# Mutating a minibinder against Cupin

Target, Cupin: MKGYITNIEEKTLKNTDYRRVLYTAKNSQLVLMNIRPGDEIGNEMHKLDQFIRIERGDAKAILNNSEEYELHDDYAIIIPAGTWHNIINTGNKELKLYTVYSPPEHKDGTIHTTKAEEKEEHFNGQTTEQ

Starting binder: VNLTPEERAALARILQELIDEANRRLSEAFEERERKHGPPSNLPQTPEEKDLIRLARAIYEAKKEAEQ

This is the structural model for those sequences.
Amino acid sequence: MKGYITNIEEKTLKNTDYRRVLYTAKNSQLVLMNIRPGDEIGNEMHKLDQFIRIERGDAKAILNNSEEYELHDDYAIIIPAGTWHNIINTGNKELKLYTVYSPPEHKDGTIHTTKAEEKEEHFNGQTTEQ
Amino acid sequence: VNLTPEERAALARILQELIDEANRRLSEAFEERERKHGPPSNLPQTPEEKDLIRLARAIYEAKKEAEQ
């Protein structure tokens, strides 16, 4: 395994895809997201931990269908396994974020250009390096 | 008469327990659907799932009010 080195700020800011998997290891997966103004990721629950860092934009996080938090540039949130959560773009700009799933959530190489193109293709054990 | 600080805390604790139960039932409904039909969307899909979300939100609003 050789690992992955990138300028994550540059990659995240330049990304226009709703979801883009950058790198998949056995125990972590790096993914970019871009969320249009007024749109959202959607209320989800994973059996894994998820780190999210807001590179640019304003968001509302709702945890466990109850607690609400405002997120802005450079904010981070860790969503533990089993936690219902949603991330909503509350600003007037594209919300640029990157996230790390631990362990991986999505099939390696997944790209959803828009949210409407989203398909639930789960991690199948294939890493980027194999 | 108004609730004492201790009574407000007790009410908030009870409401938090109801929020937790609603989320537990939501997780159970989602997982049962996954078991019966394979890996589903991670998003809530059924009227029951959506009702449990609305319930948790309503109870949370009541909990915030009780804590004021």
């Amino acid at each position: 395994m050789k690992g992955y080195i990138t300028n994550i700020e540059e990659k995240t800011l330049k990304n226009t895809d709703y979801r883009r998997v950058l790198y998949t290891a056995k125990n972590s997966q790096l993914v970019l997201m871009n969320i249009r103004p007024g749109d959202e990721i959607g209320n989800e629950m994973h059996k894994l931990d998820q780190f999210i860092r807001i590179e640019r934009g304003d968001a509302k996080a709702i945890l466990n269908n109850s607690e609400e938090y405002e997120l802005h540039d450079d904010y981070a949130i860790i969503i533990p396994a089993g936690t219902w959560h949603n991330i909503i773009n509350t600003g007037n700009k594209e919300l640029k974020l990157y996230t790390v799933y631990s362990p991986p959530e999505h099939k390696d190489g997944t790209i959803h250009t828009t949210k409407a193109e989203e398909k639930e293709e789960h991690f199948n054990g294939q890493t980027t390096e194999q | 008469v108004n609730l004492t600080p201790e009574e407000r805390a007790a009410l908030a604790r009870i409401l938090q327990e109801l929020i937790d139960e609603a989320n537990r039932r939501l997780s159970e409904a989602f997982e049962e659907r996954e078991r019966k039909h394979g890996p589903p969307s991670n998003l809530p899909q059924t009227p029951e799932e959506k009702d449990l979300i609305r319930l948790a939100r309503a109870i949370y609003e009541a909990k915030k009010e009780a804590e004021q």

The structures and binding effects described here may be plausible, but all are computed rather than measured.

## Candidate 1: N23→R + I53→E

In the binder's first helix, N23 rests against target N64 and hydrogen-bonds to its backbone and to target N65. I53, in the second helix, also packs against N65. Mutating both is predicted to destabilize the complex severely. No reliable binding mode emerges, perhaps because long, charged side chains fit poorly around these target asparagines.

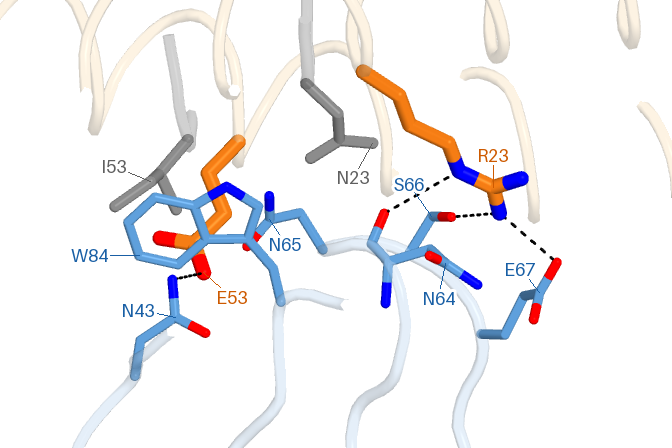
N23→R + I53→E near target N64 and N65, with old side chains gray, new ones orange and target residues blue. Dashes in these pictures mark polar contacts in a single prediction; a bond that most other predictions lack is treated as absent in the text.

## Candidate 2: I19→Q + P39→L + N42→K

The binder's I19, in helix 1, lies against target S66, while loop residues P39 and N42 graze target H122 and E120, respectively. This candidate is expected to reduce affinity sharply. Its placement is uncertain, leaving open whether the cost comes from a more polar position 19 or an altered loop.

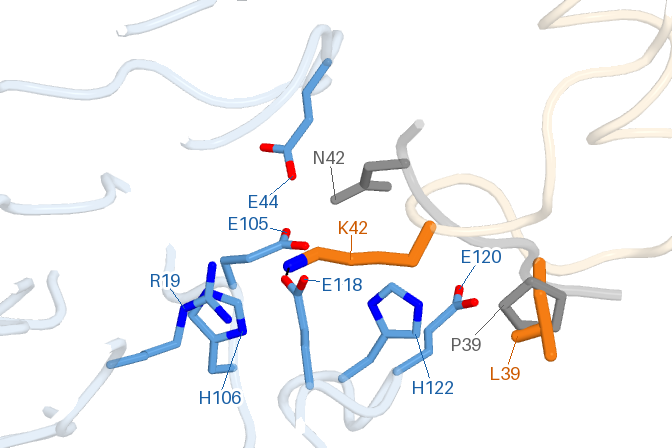
N42→K + P39→L near target E118, E120 and H122.

## Candidate 3: L26→M + N42→I

Binder L26, in helix 1, packs against target W84, and binder N42 brushes target E120. The pair of mutations is predicted to destabilize the complex greatly. Methionine still meets W84, isoleucine reaches target E118 and E120, and binder Y60 gains contact with target E68. However, binder E31 stops packing against target K47, and binder R57 loses its hydrogen bond to the target's S66 backbone. The new packing apparently cannot offset disturbances elsewhere.

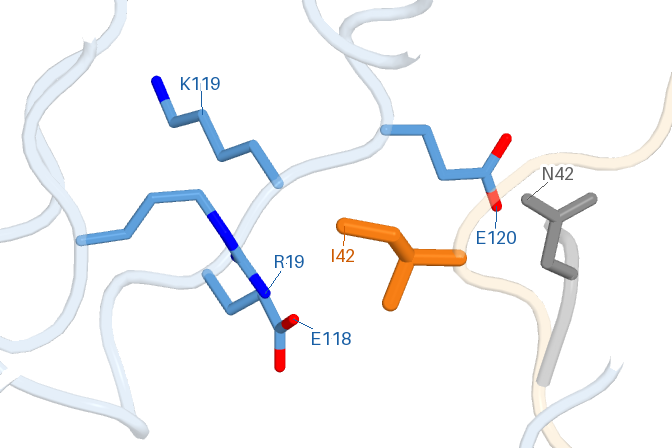
N42→I near target E118 and E120, with the old binder laid onto the new pose.

## Candidate 4: L26→I + S27→Q + L43→E

Binder L26 and S27 both engage target W84, the serine through a hydrogen bond; binder L43, in the loop, has no lasting partner. A large reduction in affinity is expected. Isoleucine keeps the packing, but glutamine loses the hydrogen bond, and the new glutamate sits near target E44, E118 and E120, where repulsion is likely. Binder E31 and S41 also lose packing contacts, although Y60 gains one.

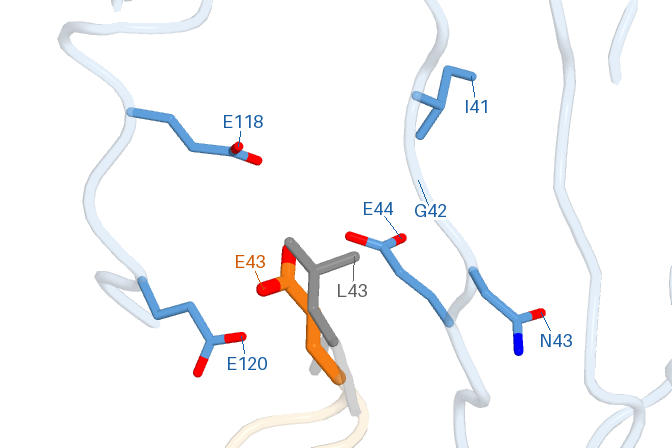
L43→E near target E44, E118 and E120.

## Candidate 5: F30→L + P40→Q + R57→T

Binder F30, in helix 1, covers target M45 and W84, and binder P40 skims target E120 and H122. In helix 2, R57 packs against target N65, hydrogen-bonds to the S66 backbone and forms a salt bridge with E68. The changes are predicted to destabilize the complex. Leucine retains only W84, glutamine just grazes H122, and threonine bonds to the N65 backbone. Losing the salt bridge may contribute.

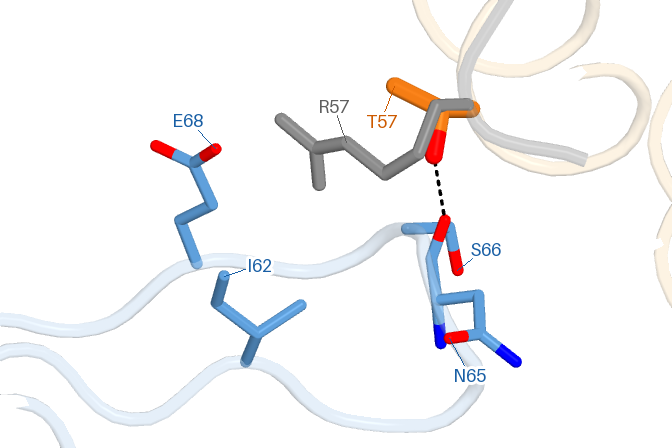
R57→T near target N65, S66 and E68.

## Candidate 6: F30→Q + L43→T

Binder F30 packs against target M45 and W84, whereas binder L43 has no regular contact. Affinity is expected to stay about the same, and the parent sequence is retained. Glutamine hydrogen-bonds to the M45 backbone, and threonine remains unengaged. A polar bond may thus substitute for aromatic packing at position 30.

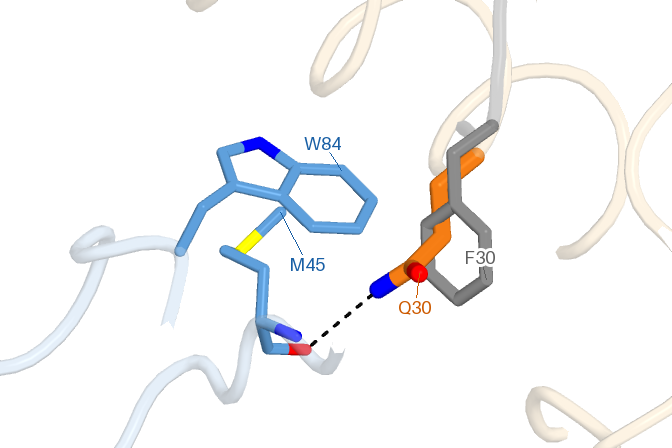
F30→Q beside target M45 and W84.

## Candidate 7: F30→L + R57→N

These mutations replace the binder's ring against target M45 and W84 and its arginine spanning target N65, S66 and E68. Strong destabilization of the complex is predicted, with no dependable pose. As in candidate 5, a short, neutral residue at 57 cannot form the salt bridge, but F30→L is present both times and may share the blame.

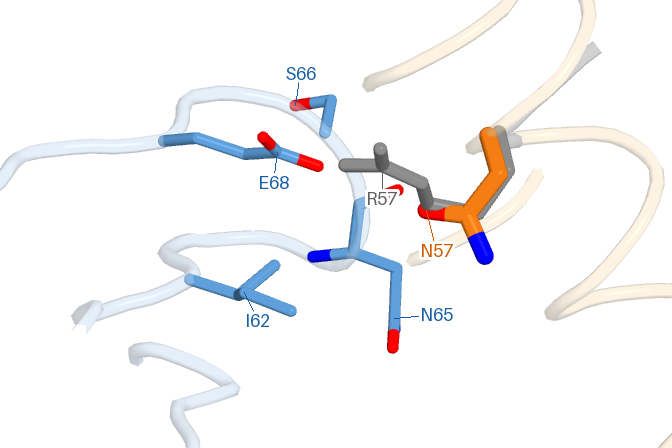
R57→N near target N65, S66 and E68.

## Candidate 8: S41→F + Y60→R

In the binder's loop, S41 contacts target E120; in helix 2, Y60 lies across target S66 and E67. The substitutions are expected to reduce affinity markedly. The binder finds no convincing position. Arginine might seem a good partner for E67, but either losing the ring at 60 or adding bulk at 41 could outweigh that attraction.

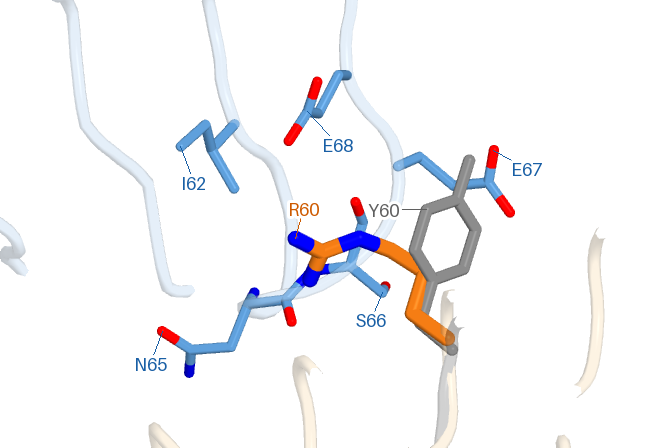
Y60→R near target S66 and E67, with the variant laid onto the earlier design's pose.

## Candidate 9: S27→T + Q45→F

Binder S27 hydrogen-bonds to target W84, while binder Q45, in the loop, makes no persistent contact. This combination is predicted to stabilize the complex and becomes the parent sequence. Threonine preserves the hydroxyl and its bond, and phenylalanine now packs against target N43 and W84. Added nonpolar contact around the tryptophan is a likely explanation, though neither mutation is tested alone.

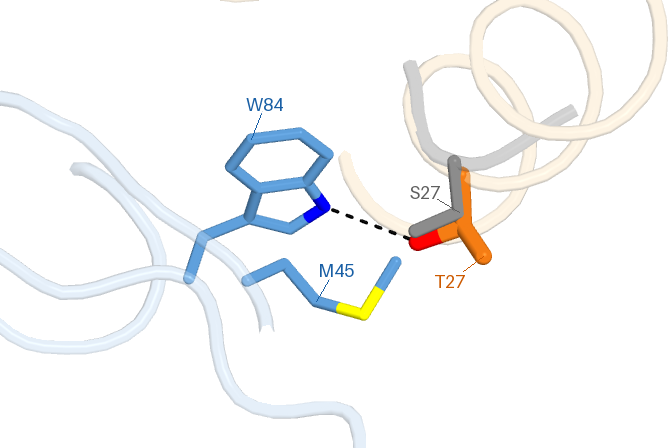
S27→T beside target M45 and W84.

## Candidate 10: K50→A + Y60→F

Binder K50, in helix 2, has no steady partner on the target. In the new parent, Y60 packs against target S66 and E67 and hydrogen-bonds to E67. Affinity is expected to fall steeply. The binder adopts a different pose, with F60 against target N65 and A50 still unengaged. Either the missing hydroxyl or an indirect effect of removing the lysine could be responsible.

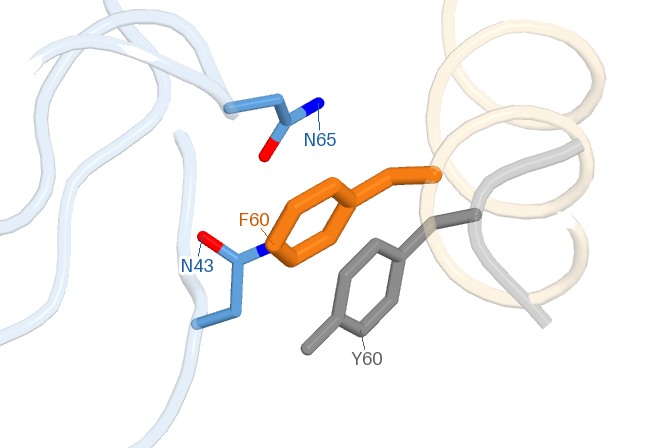
Y60→F near target N43 and N65, with the old binder laid onto the new pose.

## Candidate 11: I19→V + L26→F

Binder I19 rests on target S66, and binder L26 on target W84. Changing both is predicted to destabilize the complex substantially. The shorter valine scarcely reaches S66. Phenylalanine maintains contact with W84, but binder E31 no longer packs against target K47. Both replacements are hydrophobic, which suggests that size and shape matter here.

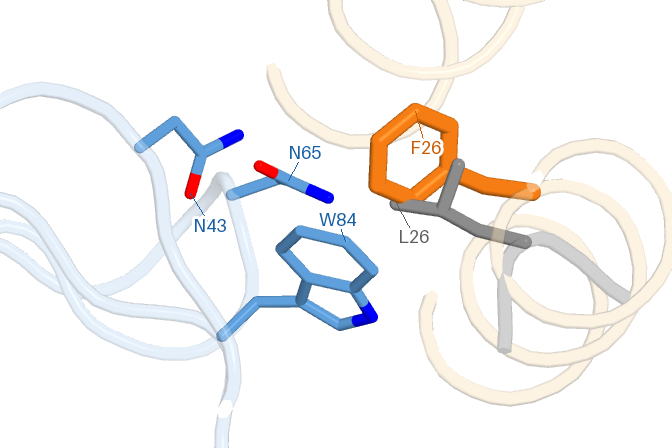
L26→F near target N43, N65 and W84.

## Candidate 12: L26→F + A56→L + R57→E

Binder L26 contacts target W84, and A56, in helix 2, lightly touches target N64 and N65. In this parent, R57 packs against N65, and their backbones share a hydrogen bond. The candidate is expected to reduce affinity drastically. No trustworthy pose results; the larger residues may crowd the interface, and glutamate may repel target E68.

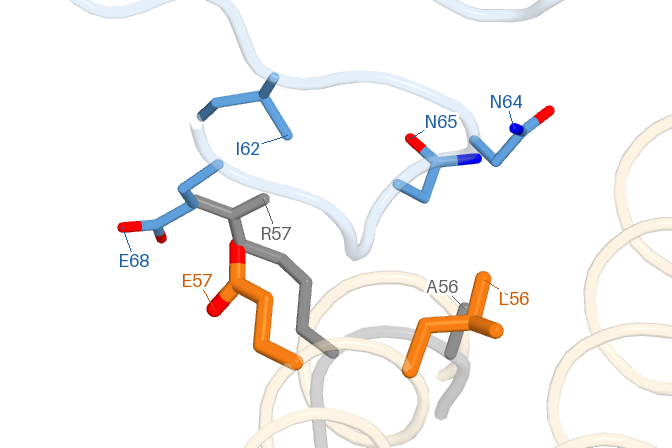
R57→E + A56→L near target N64, N65 and E68.

## Candidate 13: I19→V + L26→K + Y60→N

The binder residues replaced here pack against the target: I19 against S66, L26 against W84, and Y60 against S66 and E67, to which it also hydrogen-bonds. A major destabilization of the complex is predicted. With no well-defined pose, the cause is uncertain, but the mutations remove nonpolar bulk near S66 and introduce charge beside W84.

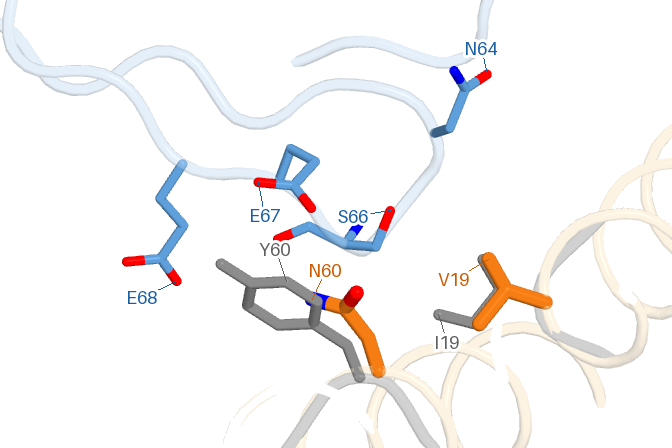
Y60→N + I19→V near target S66 and E67, with the variant laid onto the earlier design's pose.

## Candidate 14: R57→I + Y60→V

Binder R57 and Y60 lie a helical turn apart, facing target N65, S66 and E67. Replacing them is expected to reduce affinity greatly. The model cannot place the binder with confidence. Short, branched hydrocarbons probably lack the reach and polarity suited to this acidic stretch of the target.

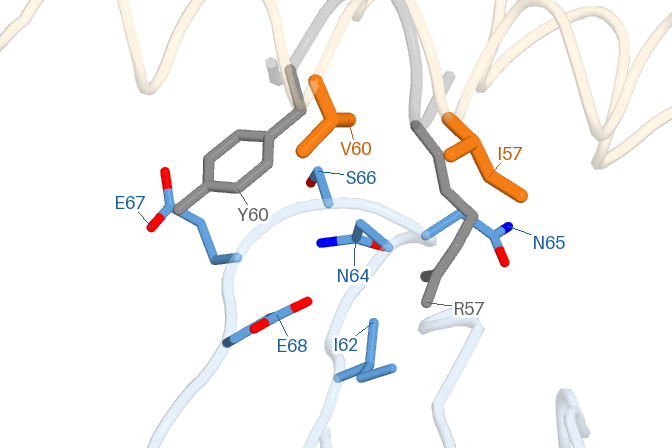
R57→I + Y60→V near target N65 to E68, with the variant laid onto the earlier design's pose.

## Candidate 15: E31→T + Y60→R

Binder E31, in helix 1, packs against target K47 and forms a salt bridge with it, while binder Y60 engages target S66 and E67. These mutations are predicted to destabilize the complex heavily. The pose is unresolved, as it was with R60 in candidate 8. Arginine may be a poor substitute for the ring, and threonine cannot supply the charge that pairs with K47.

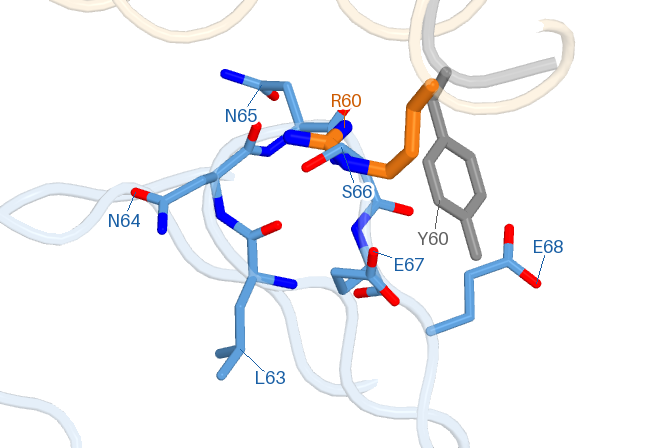
Y60→R near target S66 and E67, with the variant laid onto the earlier design's pose.

## Candidate 16: D51→G + I59→N

Binder D51 and I59 both belong to helix 2, and neither consistently touches the target. Together the mutations are expected to enhance affinity, so both enter the parent sequence. The new residues make no steady target contact either, and the interface offers no explanation for the gain.

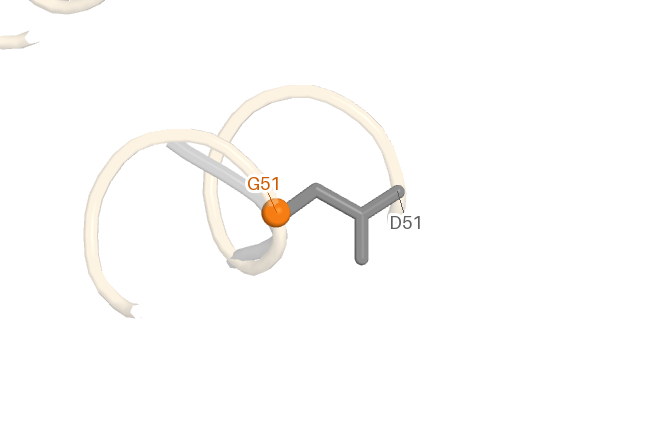
D51→G, with no target residue close enough to be drawn.

## Candidate 17: E28→A + K50→A

Binder E28, in helix 1, and K50, in helix 2, have no lasting contact with the target. The double mutation is predicted to destabilize the complex sharply. Neither alanine engages the target, yet binder R57 loses the hydrogen bond it makes to the target's S66 backbone in this parent. K50→A also appears in candidate 10, hinting at an indirect role for the lysine.

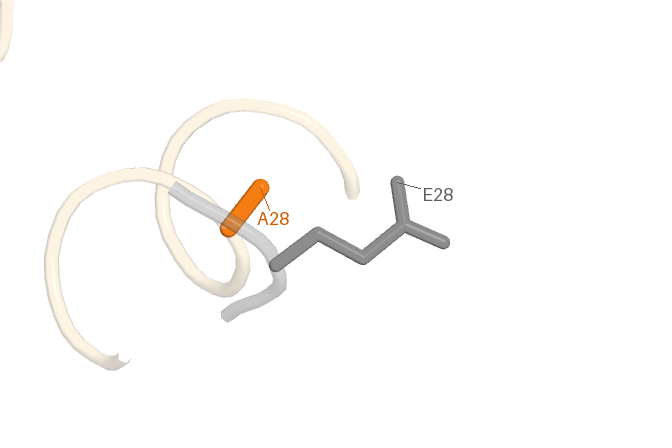
E28→A, with no target residue close enough to be drawn.

## Candidate 18: F30→Y + Y60→F

Binder F30 lies against target M45 and W84, and binder Y60 against target S66 and E67. Exchanging the ring types is expected to leave affinity essentially unchanged, so the parent stands. Both rings keep their partners, and binder E61 is no longer close to the like-charged target E68. The hydroxyl at 60 seems dispensable here, which casts further suspicion on K50→A in candidate 10.

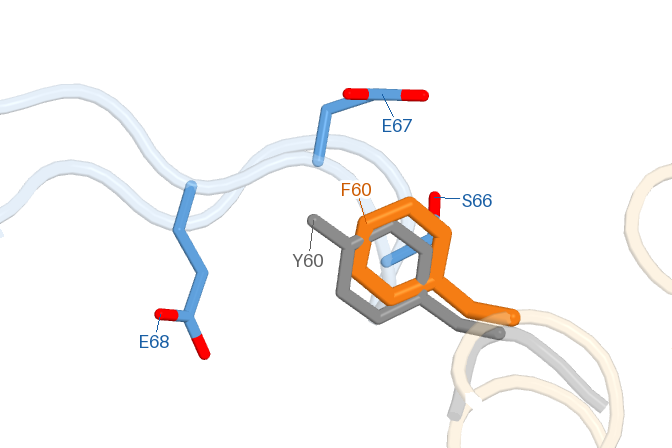
Y60→F beside target S66, E67 and E68.

## Candidate 19: F30→Y + E31→D + P40→I

Binder F30 packs against target M45 and W84, binder E31 pairs with target K47, and loop residue P40 has no steady contact in this parent. The mutations are predicted to stabilize the complex and are carried forward. Tyrosine packs against W84 alone, aspartate keeps the salt bridge, and isoleucine stays unengaged, while binder N42 now packs against target E120. Removing proline may let the loop settle differently, but no single mutation can be credited.

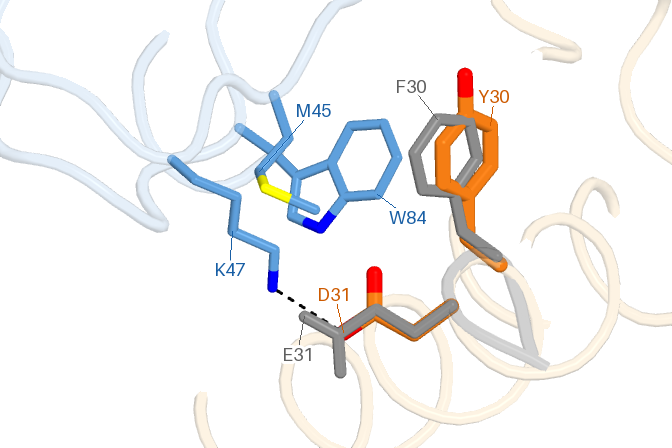
F30→Y + E31→D near target M45, K47 and W84.

## The resulting design

Candidate 19 is the best overall, combining S27→T + F30→Y + E31→D + P40→I + Q45→F + D51→G + I59→N. Its interface is modelled with confidence, and its predicted affinity is far above that of the starting binder.

Final binder: VNLTPEERAALARILQELIDEANRRLTEAYDERERKHGPISNLPFTPEEKGLIRLARANYEAKKEAEQ

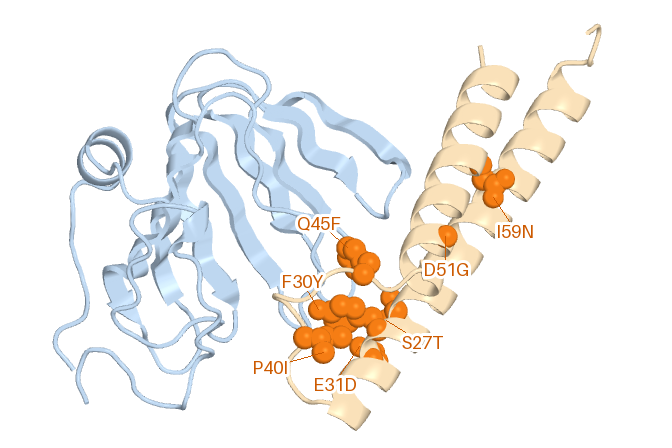
The whole final complex, with the target pale blue, the binder pale orange and side chains that differ from the start as orange spheres.

## What Cupin wants from a binder

Because the mutations come in groups, preferences at single positions are inferences. Around target W84, the predictions favor binder leucine at 26, a small hydroxyl-bearing residue at 27 and phenylalanine at 45. Position 30 accommodates either aromatic ring tried, or glutamine, and an acidic residue at 31 pairs with target K47.

Along target N64 to E68, they favor keeping binder I19, the hydrogen-bonding N23, I53, a small residue at 56, arginine at 57 and an aromatic ring at 60. In the final model, binder K63 also forms a salt bridge with target E67, while binder P39 and N42 rest against target H122 and E120.

The predictions argue against acidic loop residues near target E44, E118 and E120, against replacing L26 even with similar hydrophobes, and against shortening R57 or removing the ring at 60. They also favor retaining binder K50, although it has no steady contact with the target.